Target, bacterial 8-oxo-dGTP diphosphatase: MNEHPHYLVAAGLIWRTDGQVLISRRLDSSAHAGCWELPGGKVEEGETVSQALVREIQEELAVVIEAGTEFNRVTHDYGSYTVTLVGLHARFIGGEPQALGVAEWRWIDPAEMLTFTFPPANTRLFEAKWNEQPQ

Starting nanobody, numbered sequentially along the chain: QVQLQESGGGLVQAGGSLRLSCAASGRTDNILAMGWYRQAPGKERELVATILLEYFKLYADSVRGRFTIARDNAKNTVYLQMNSLNPEDTAVYYCNAFRKDSSTGEYYYYWGQGTQVTVSS

Computed backbone of the complex, before any changes:
Amino acid sequence: MNEHPHYLVAAGLIWRTDGQVLISRRLDSSAHAGCWELPGGKVEEGETVSQALVREIQEELAVVIEAGTEFNRVTHDYGSYTVTLVGLHARFIGGEPQALGVAEWRWIDPAEMLTFTFPPANTRLFEAKWNEQPQ
Amino acid sequence: QVQLQESGGGLVQAGGSLRLSCAASGRTDNILAMGWYRQAPGKERELVATILLEYFKLYADSVRGRFTIARDNAKNTVYLQMNSLNPEDTAVYYCNAFRKDSSTGEYYYYWGQGTQVTVSS
């Protein structure tokens, strides 16, 4: 029995053609302020996870993406709420990123991913025990 | 301070398989990622696959589903299993390690010398 809110959240591993991926830093006024994350947001009623990712990236970063396959999902209990975070691959299509709903953004080499501080749910997405199979 | 030695390249027919190996020696503590990049003639070097610590495996879109990266911590060795090869996979493949120096907090990239992979039609 769930006694606190449960959110479904899309997160994108967004690939640029040169092999870099897009990460963003959370707004200082949000939960886990100052942490980096795979960009995304809550899935709204009537949306698929893919549709939510595309919408959130346009809203937060002014970037056009094509959503791809799911690579992992995790459920994390933060105490006052729980989150199911669904990680999707995505391709960058166009647009210059702008910090519209995030504090900062960067294109990074994926090898550098673990030099950034992520919230616990994002960190667990990086564990290799789910969806490591070829598509 | 990290030395990387690739092996396993060669000539293979389209549709075939190869397995690349990369052994790390020297200062191998605090390696955050090991991976493979490739460079075809006239093109820029591109990511093929990387493994973060020993858990999170990331693949470029062009190889996802065909290539598999794995790490053997006991041997400080990373492998790239390449299946269903096609001529567009022809390139020099470079091993890479990304390491944090614990004494300075600085981050360093280390590169192997490369191993040629040639896929004939």
């Amino acid at each position: 029995m769930n006694e606190h809110p449960h959110y479904l959240v899309a997160a994108g591993l967004i690939w640029r053609t040169d092999g870099q991926v897009l990460i963003s830093r959370r707004l200082d006024s949000s939960a886990h302020a100052g942490c980096w994350e795979l960009p995304g947001g809550k899935v709204e009623e009537g949306e698929t996870v893919s549709q939510a990712l595309v919408r959130e990236i346009q809203e937060e970063l002014a970037v056009v993406i094509e959503a791809g396959t799911e690579f992992n999902r995790v459920t994390h209990d933060y105490g006052s709420y729980t989150v199911t975070l669904v990680g999707l691959h995505a391709r960058f299509i166009g647009g210059e990123p702008q910090a519209l709903g995030v504090a900062e953004w960067r294109w990074i080499d994926p090898a550098e991913m673990l030099t950034f501080t992520f919230p616990p749910a994002n960190t667990r997405l990086f564990e290799a025990k789910w969806n490591e199979q070829p598509q | 301070q990290v030395q990387l030695q690739e092996s396993g390249g060669g000539l293979v027919q389209a549709g075939g398989s190869l397995r690349l190996s990369c052994a790390a020696s020297g200062r191998t503590d605090n390696i955050l990622a090991m991976g493979w990049y490739r460079q075809a003639p006239g093109k820029e070097r591109e990511l093929v696959a990387t493994i973060l610590l020993e858990y999170f495996k990331l693949y470029a879109d062009s190889v996802r589903g065909r290539f598999t990266i794995a790490r053997d911590n006991a041997k400080n060795t990373v492998y790239l299993q390449m299946n269903s090869l096609n001529p567009e996979d022809t390139a020099v493949y470079y091993c890479n390690a990304f390491r944090k120096d614990s004494s300075t907090g600085e981050y360093y990239y280390y590169w192997g010398q490369g191993t040629q992979v040639t896929v004939s039609s």

All structures and outcomes below are model predictions, and none was measured experimentally.

## Variant 1: positions 59 and 109

Tyr59Asn with Tyr109Leu sharply worsened predicted affinity. In CDR2, Tyr59 had only grazed the target's Trp15, while Tyr109 in CDR3 had packed against and hydrogen-bonded to the target's Glu112. Leucine cannot make that bond, a possible cause, though the variant had no reliable pose to inspect.

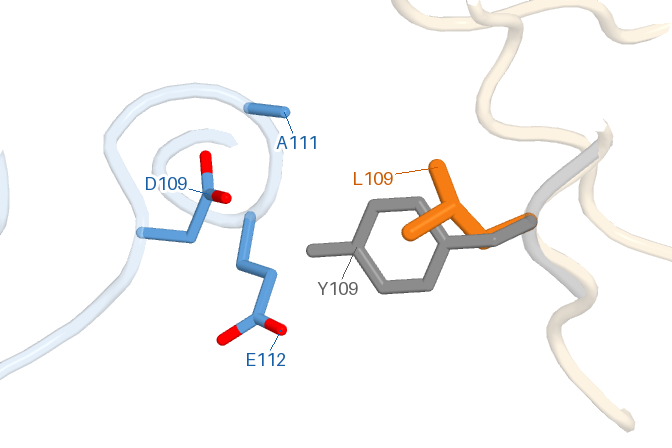
Tyr109Leu overlaid on the parent pose, with the old side chain gray, the new one orange and target residues Asp109, Ala111 and Glu112 blue. These views use one predicted model apiece and draw its polar contacts as dashes; some don't hold up in repeat predictions, and the text doesn't count them.

## Variant 2: positions 58 and 109

With Leu58Ala and Tyr109Pro, expected affinity fell steeply and the binding mode became uncertain. Alanine shortened a CDR2 side chain that had rested on the target's Trp15 and Pro110, while proline removed the hydrogen-bond donor facing its Glu112. Either could have been responsible.

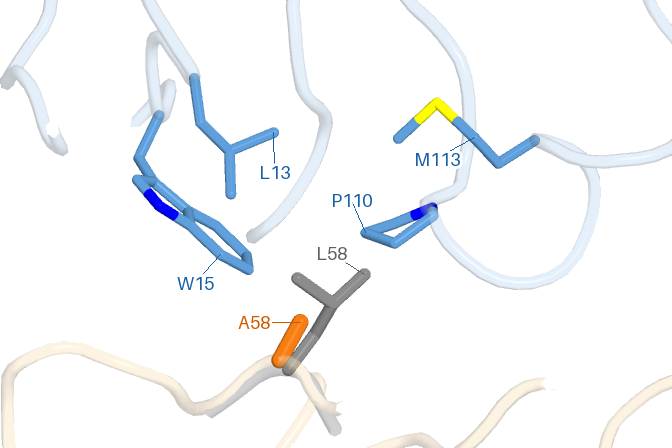
Leu58Ala overlaid on the parent pose near target Trp15 and Pro110.

## Variant 3: position 107

Tyr107Phe seemed to diminish modelled affinity greatly, leaving no dependable pose. Tyr107 in CDR3 had packed on the target's Thr115. Only a hydroxyl was removed, and it had shown no hydrogen bond to the target, so the contacts did not explain the drop.

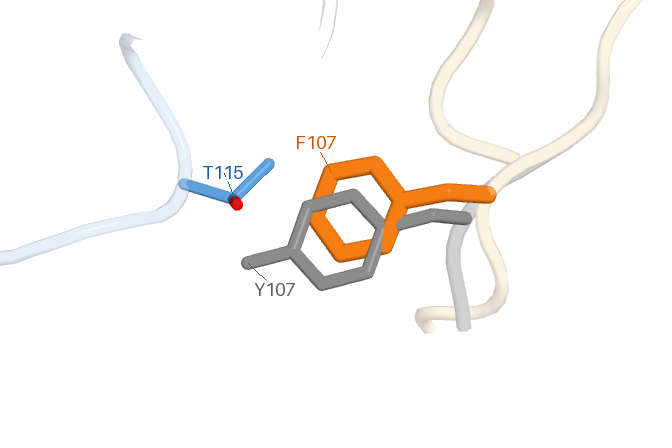
Tyr107Phe beside target Thr115.

## Variant 4: positions 55 and 57

Against the parent sequence, Tyr55Phe with Lys57Pro ranked far lower for predicted binding. Tyr55 had lain against the target's Glu127 and Ala128, whereas Lys57 had no stable contact. The lost hydroxyl or proline's constraint on the CDR2 backbone may explain why no convincing complex emerged.

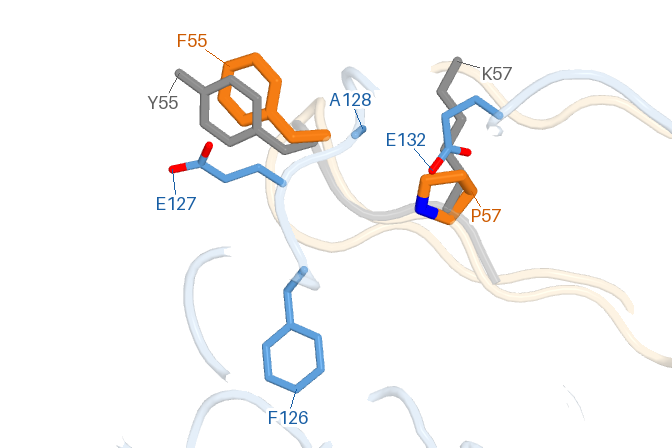
Tyr55Phe and Lys57Pro overlaid on the parent pose near target Phe126, Glu127 and Ala128.

## Variant 5: position 57

When Lys57Val was introduced, computed binding weakened drastically and the binder could not be placed reliably. Lys57 had no lasting target contact to lose. An effect of the β-branched valine on CDR2's shape, or of the missing charge, was conceivable.

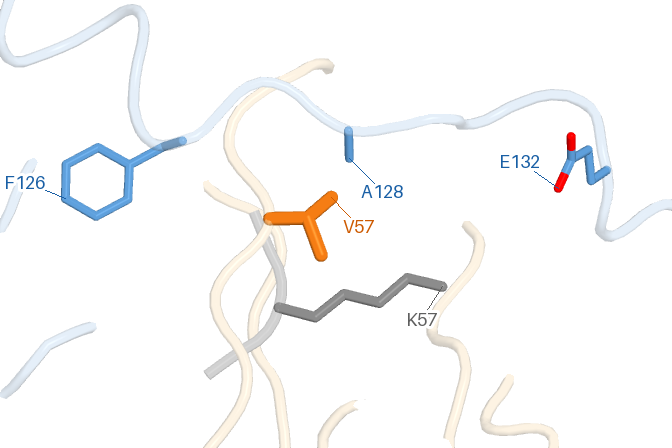
Lys57Val near target Phe126, Ala128 and Glu132.

## Variant 6: position 56

The Phe56Lys variant lost much of its predicted affinity, along with any confident pose. Phe56 in CDR2 had packed against the target's Phe71 and Phe126. A flexible, charged lysine was probably a poor substitute in this aromatic cluster.

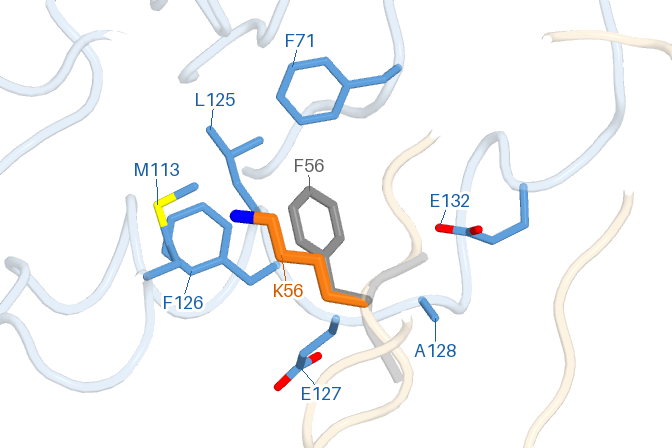
Phe56Lys overlaid on the parent pose near target Phe71 and Phe126.

## Variant 7: position 98

Phe98Met left predicted affinity much worse and the pose unresolved. The CDR3 ring had covered the target's Ala111, Glu112 and Thr115. Methionine is also hydrophobic, but its flexible, unbranched chain may have packed less securely there.

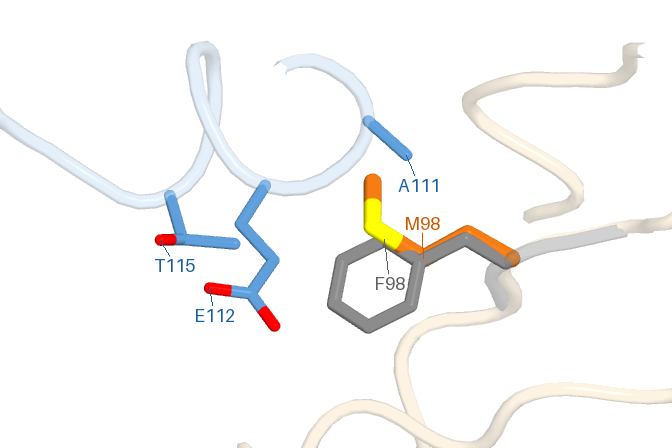
Phe98Met overlaid on the parent pose near target Ala111, Glu112 and Thr115.

## Variant 8: positions 98 and 109

Once the binder carried Phe98Leu and Tyr109Lys, its expected affinity rose, and this variant became the parent sequence. Leu98 kept only the contact with the target's Thr115. Lys109 still packed on the target's Glu112 and replaced tyrosine's hydrogen bond with a salt bridge. That charge pairing plausibly helped, although neither mutation was tested alone.

Elsewhere, binder Leu32 and Thr50 gained contacts with target Leu114 and Ala111, respectively. Binder Ala33, Asp61 and Arg64 lost theirs with target Ala111, Arg91 (a salt bridge) and His89.

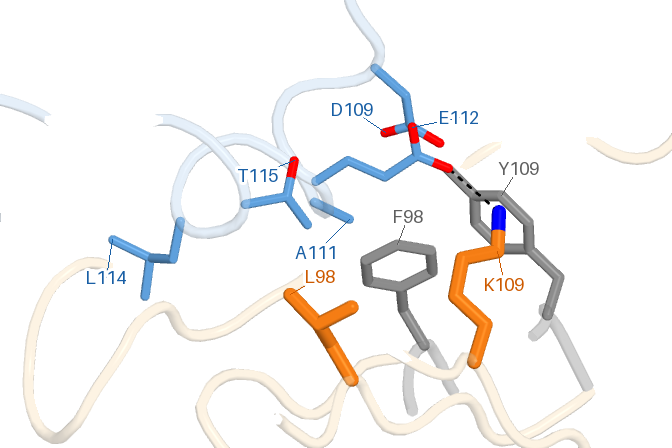
Phe98Leu and Tyr109Lys beside target Glu112 and Thr115.

## Variant 9: positions 32 and 59

Leu32Ile with Tyr59Arg appeared to cut modelled affinity severely and gave no trustworthy pose. Leu32 in CDR1 had packed on the target's Leu114, while Tyr59 had no steady contact in this parent. Isoleucine's different branching or arginine's added charge could have been at fault.

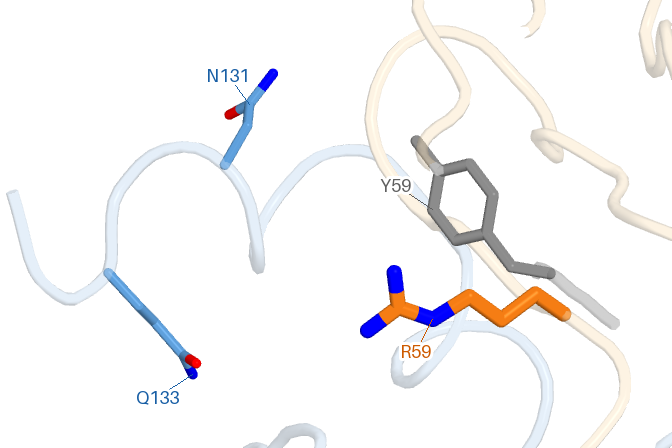
Tyr59Arg near target Asn131 and Gln133.

## Variant 10: positions 55 and 56

Tyr55Asn with Phe56Ser ranked far below the parent sequence for predicted binding, with no settled pose. Tyr55 had touched the target's Glu127, and Phe56 its Phe71 and Phe126. Both rings gave way to small polar groups, and serine seemed especially ill-suited to the aromatic patch.

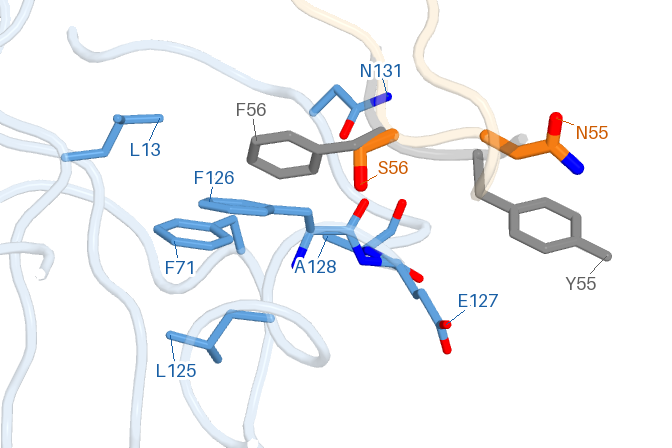
Tyr55Asn and Phe56Ser overlaid on the parent pose near target Phe71, Phe126 and Glu127.

## Variant 11: position 29

With Asp29Ser introduced, computed binding stayed about the same. Neither side chain at this CDR1 position made steady contact with the target, although the binder's Leu52 lost touch with target Leu114. The mutation was not carried forward.

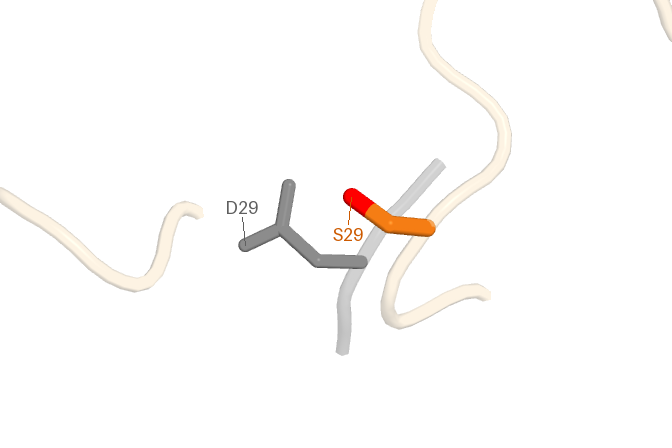
Asp29Ser, with no target residue close enough to draw.

## Variant 12: position 32

The Leu32Trp variant suffered a large loss of predicted affinity and had no credible pose. Leucine had packed against the target's Leu114, and the much bulkier indole may not have fitted that space.

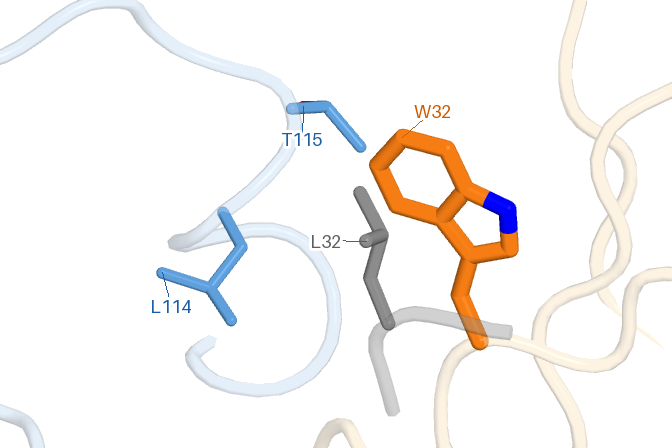
Leu32Trp near target Leu114 and Thr115.

## Variant 13: position 99

Arg99Asp improved predicted affinity and entered the parent sequence. Neither residue at this CDR3 position touched the target consistently, so the charge reversal presumably acted indirectly, perhaps through loop shape. The binder's framework Arg64 gained packing and a hydrogen bond to the backbone of target Gln135, while its Leu52 lost contact with target Leu114.

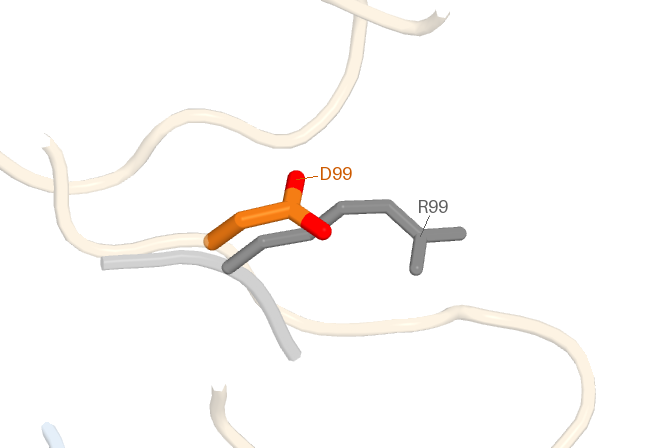
Arg99Asp, with no target residue close enough to draw.

## Variant 14: positions 55 and 107

With Tyr55Asn and Tyr107His, expected affinity rose, and both were carried forward. Asn55 gave up tyrosine's packing on the target's Lys129 but kept the backbone hydrogen bond to its Asn131. His107 still packed on target Thr115. Binder Leu52 and Leu58 lost contact with target Met113 and Pro110, respectively, so the contacts offered no clear reason for the gain. Tolerance of Asn55 here pointed to Phe56Ser as the likelier problem in variant 10.

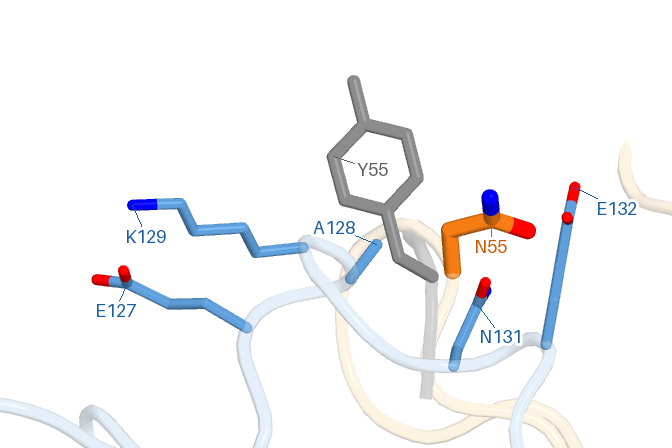
Tyr55Asn near target Lys129 and Asn131.

## Variant 15: positions 53 and 56

Leu53Met with Phe56His seemed to reduce modelled affinity drastically, leaving the pose uncertain. In CDR2, Leu53 had packed on the target's Leu114 and Phe126, and Phe56 on its Phe71 and Phe126. A more flexible chain and a more polar ring may both have loosened this hydrophobic cluster.

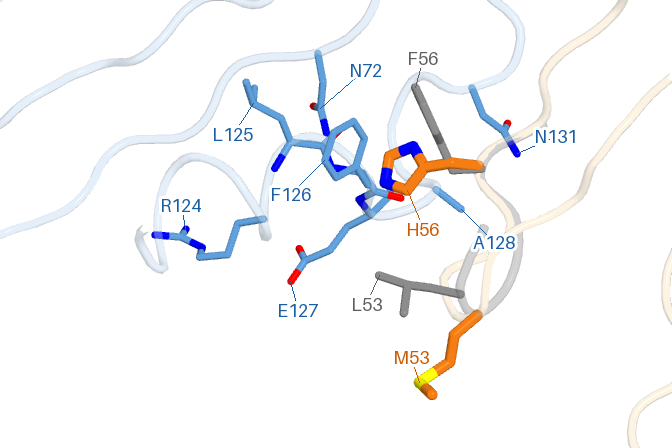
Leu53Met and Phe56His overlaid on the parent pose near target Leu125 and Phe126.

## Variant 16: positions 58 and 107

Compared with the parent sequence, Leu58Met with His107Tyr ranked lower for predicted binding. Met58 reached the target's Leu13 and Pro110 as well as Trp15. Tyr107 kept the packing on target Thr115 and added a hydrogen bond to the backbone of its Leu114. Binder Leu52 and Phe56 also picked up target Met113 and Leu13, respectively. These additions did not explain the decline, and showed that more contacts need not mean a better design.

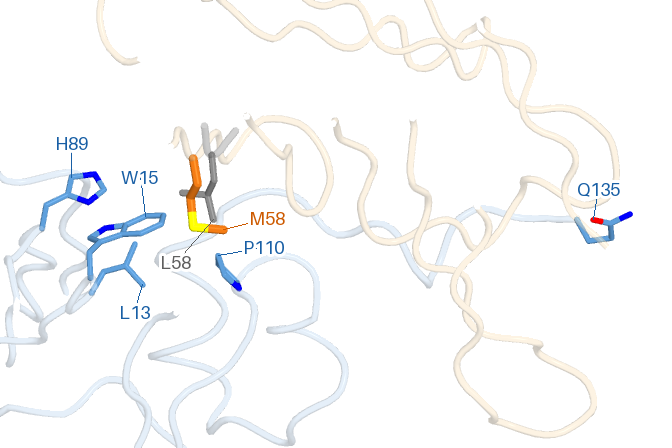
Leu58Met near target Leu13, Trp15 and Pro110.

## Variant 17: positions 32 and 55

When Leu32His and Asn55Trp were introduced, computed binding weakened greatly and no reliable pose remained. Histidine put a polar ring where leucine had met the target's Leu114. Tryptophan's bulk may also have disturbed the backbone hydrogen bond from position 55 to the target's Asn131.

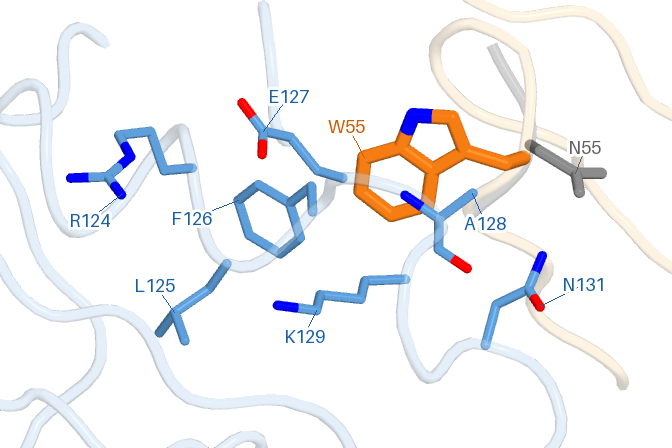
Asn55Trp overlaid on the parent pose near target Lys129 and Asn131.

## Variant 18: positions 32 and 58

The Leu32Ile and Leu58Thr variant lost a great deal of predicted affinity and could not be positioned confidently. The leucines had packed on the target's Leu114 and Trp15, respectively. Both replacements branch closer to the backbone, and threonine is shorter and polar, so either might have spoiled the fit.

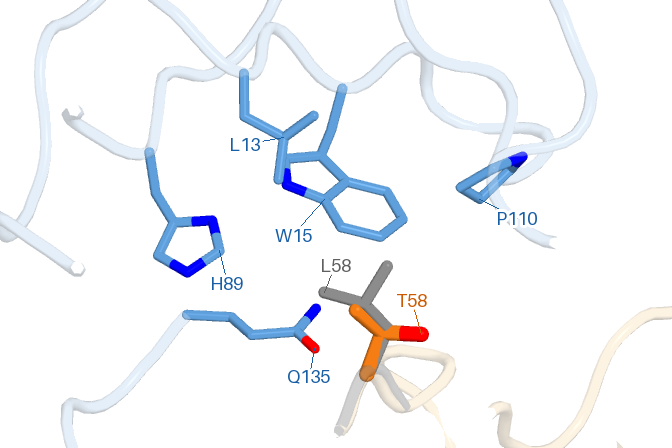
Leu58Thr overlaid on the parent pose near target Trp15 and Pro110.

## Final design and target preferences

The best design was variant 14, carrying Tyr55Asn, Phe98Leu, Arg99Asp, Tyr107His and Tyr109Lys. It ranked far above the starting nanobody for predicted binding, and its interface was modelled with confidence.

Final sequence: QVQLQESGGGLVQAGGSLRLSCAASGRTDNILAMGWYRQAPGKERELVATILLENFKLYADSVRGRFTIARDNAKNTVYLQMNSLNPEDTAVYYCNALDKDSSTGEHYKYWGQGTQVTVSS

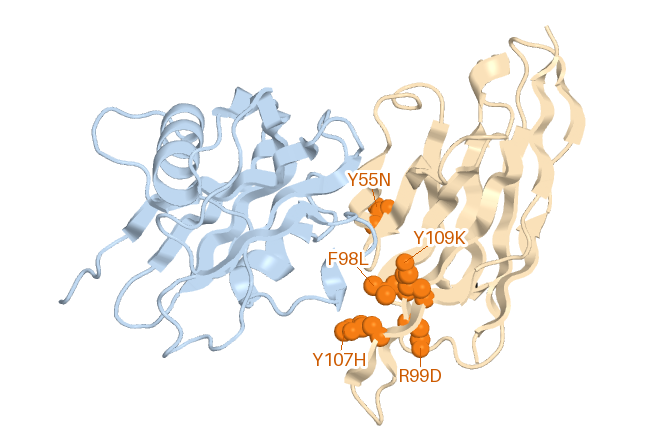
The final complex, with the target pale blue, the binder pale orange and side chains that differ from the start as orange spheres.

The predictions favored a hydrophobic core built largely from CDR2. Binder Phe56 met target Phe71 and Phe126, with Leu52 and Leu53 also against Phe126. Binder Leu32 and Leu53 covered target Leu114, Leu58 rested on Trp15, and Leu47, Thr50 and Leu52 surrounded Ala111.

In CDR3, the preferred combination was Lys109 paired with target Glu112, Leu98 and His107 against target Thr115, and Asp99 outside the interface. Other polar anchors were binder Tyr37 to target Asp109, and backbone hydrogen bonds from binder Asn55 and Tyr59 to target Asn131 and Gln135, respectively.

The predictions argued against polar or charged residues at binder position 56, and against Leu32Trp, Lys57Val, Phe98Met and Tyr107Phe, each costly alone in the parent where it was tried. Every variant replacing Leu32 or Leu58 also fared worse, though mostly alongside a second mutation. Overall, they favored keeping the shapes of the core hydrophobic side chains and offering a positive charge to the target's Glu112.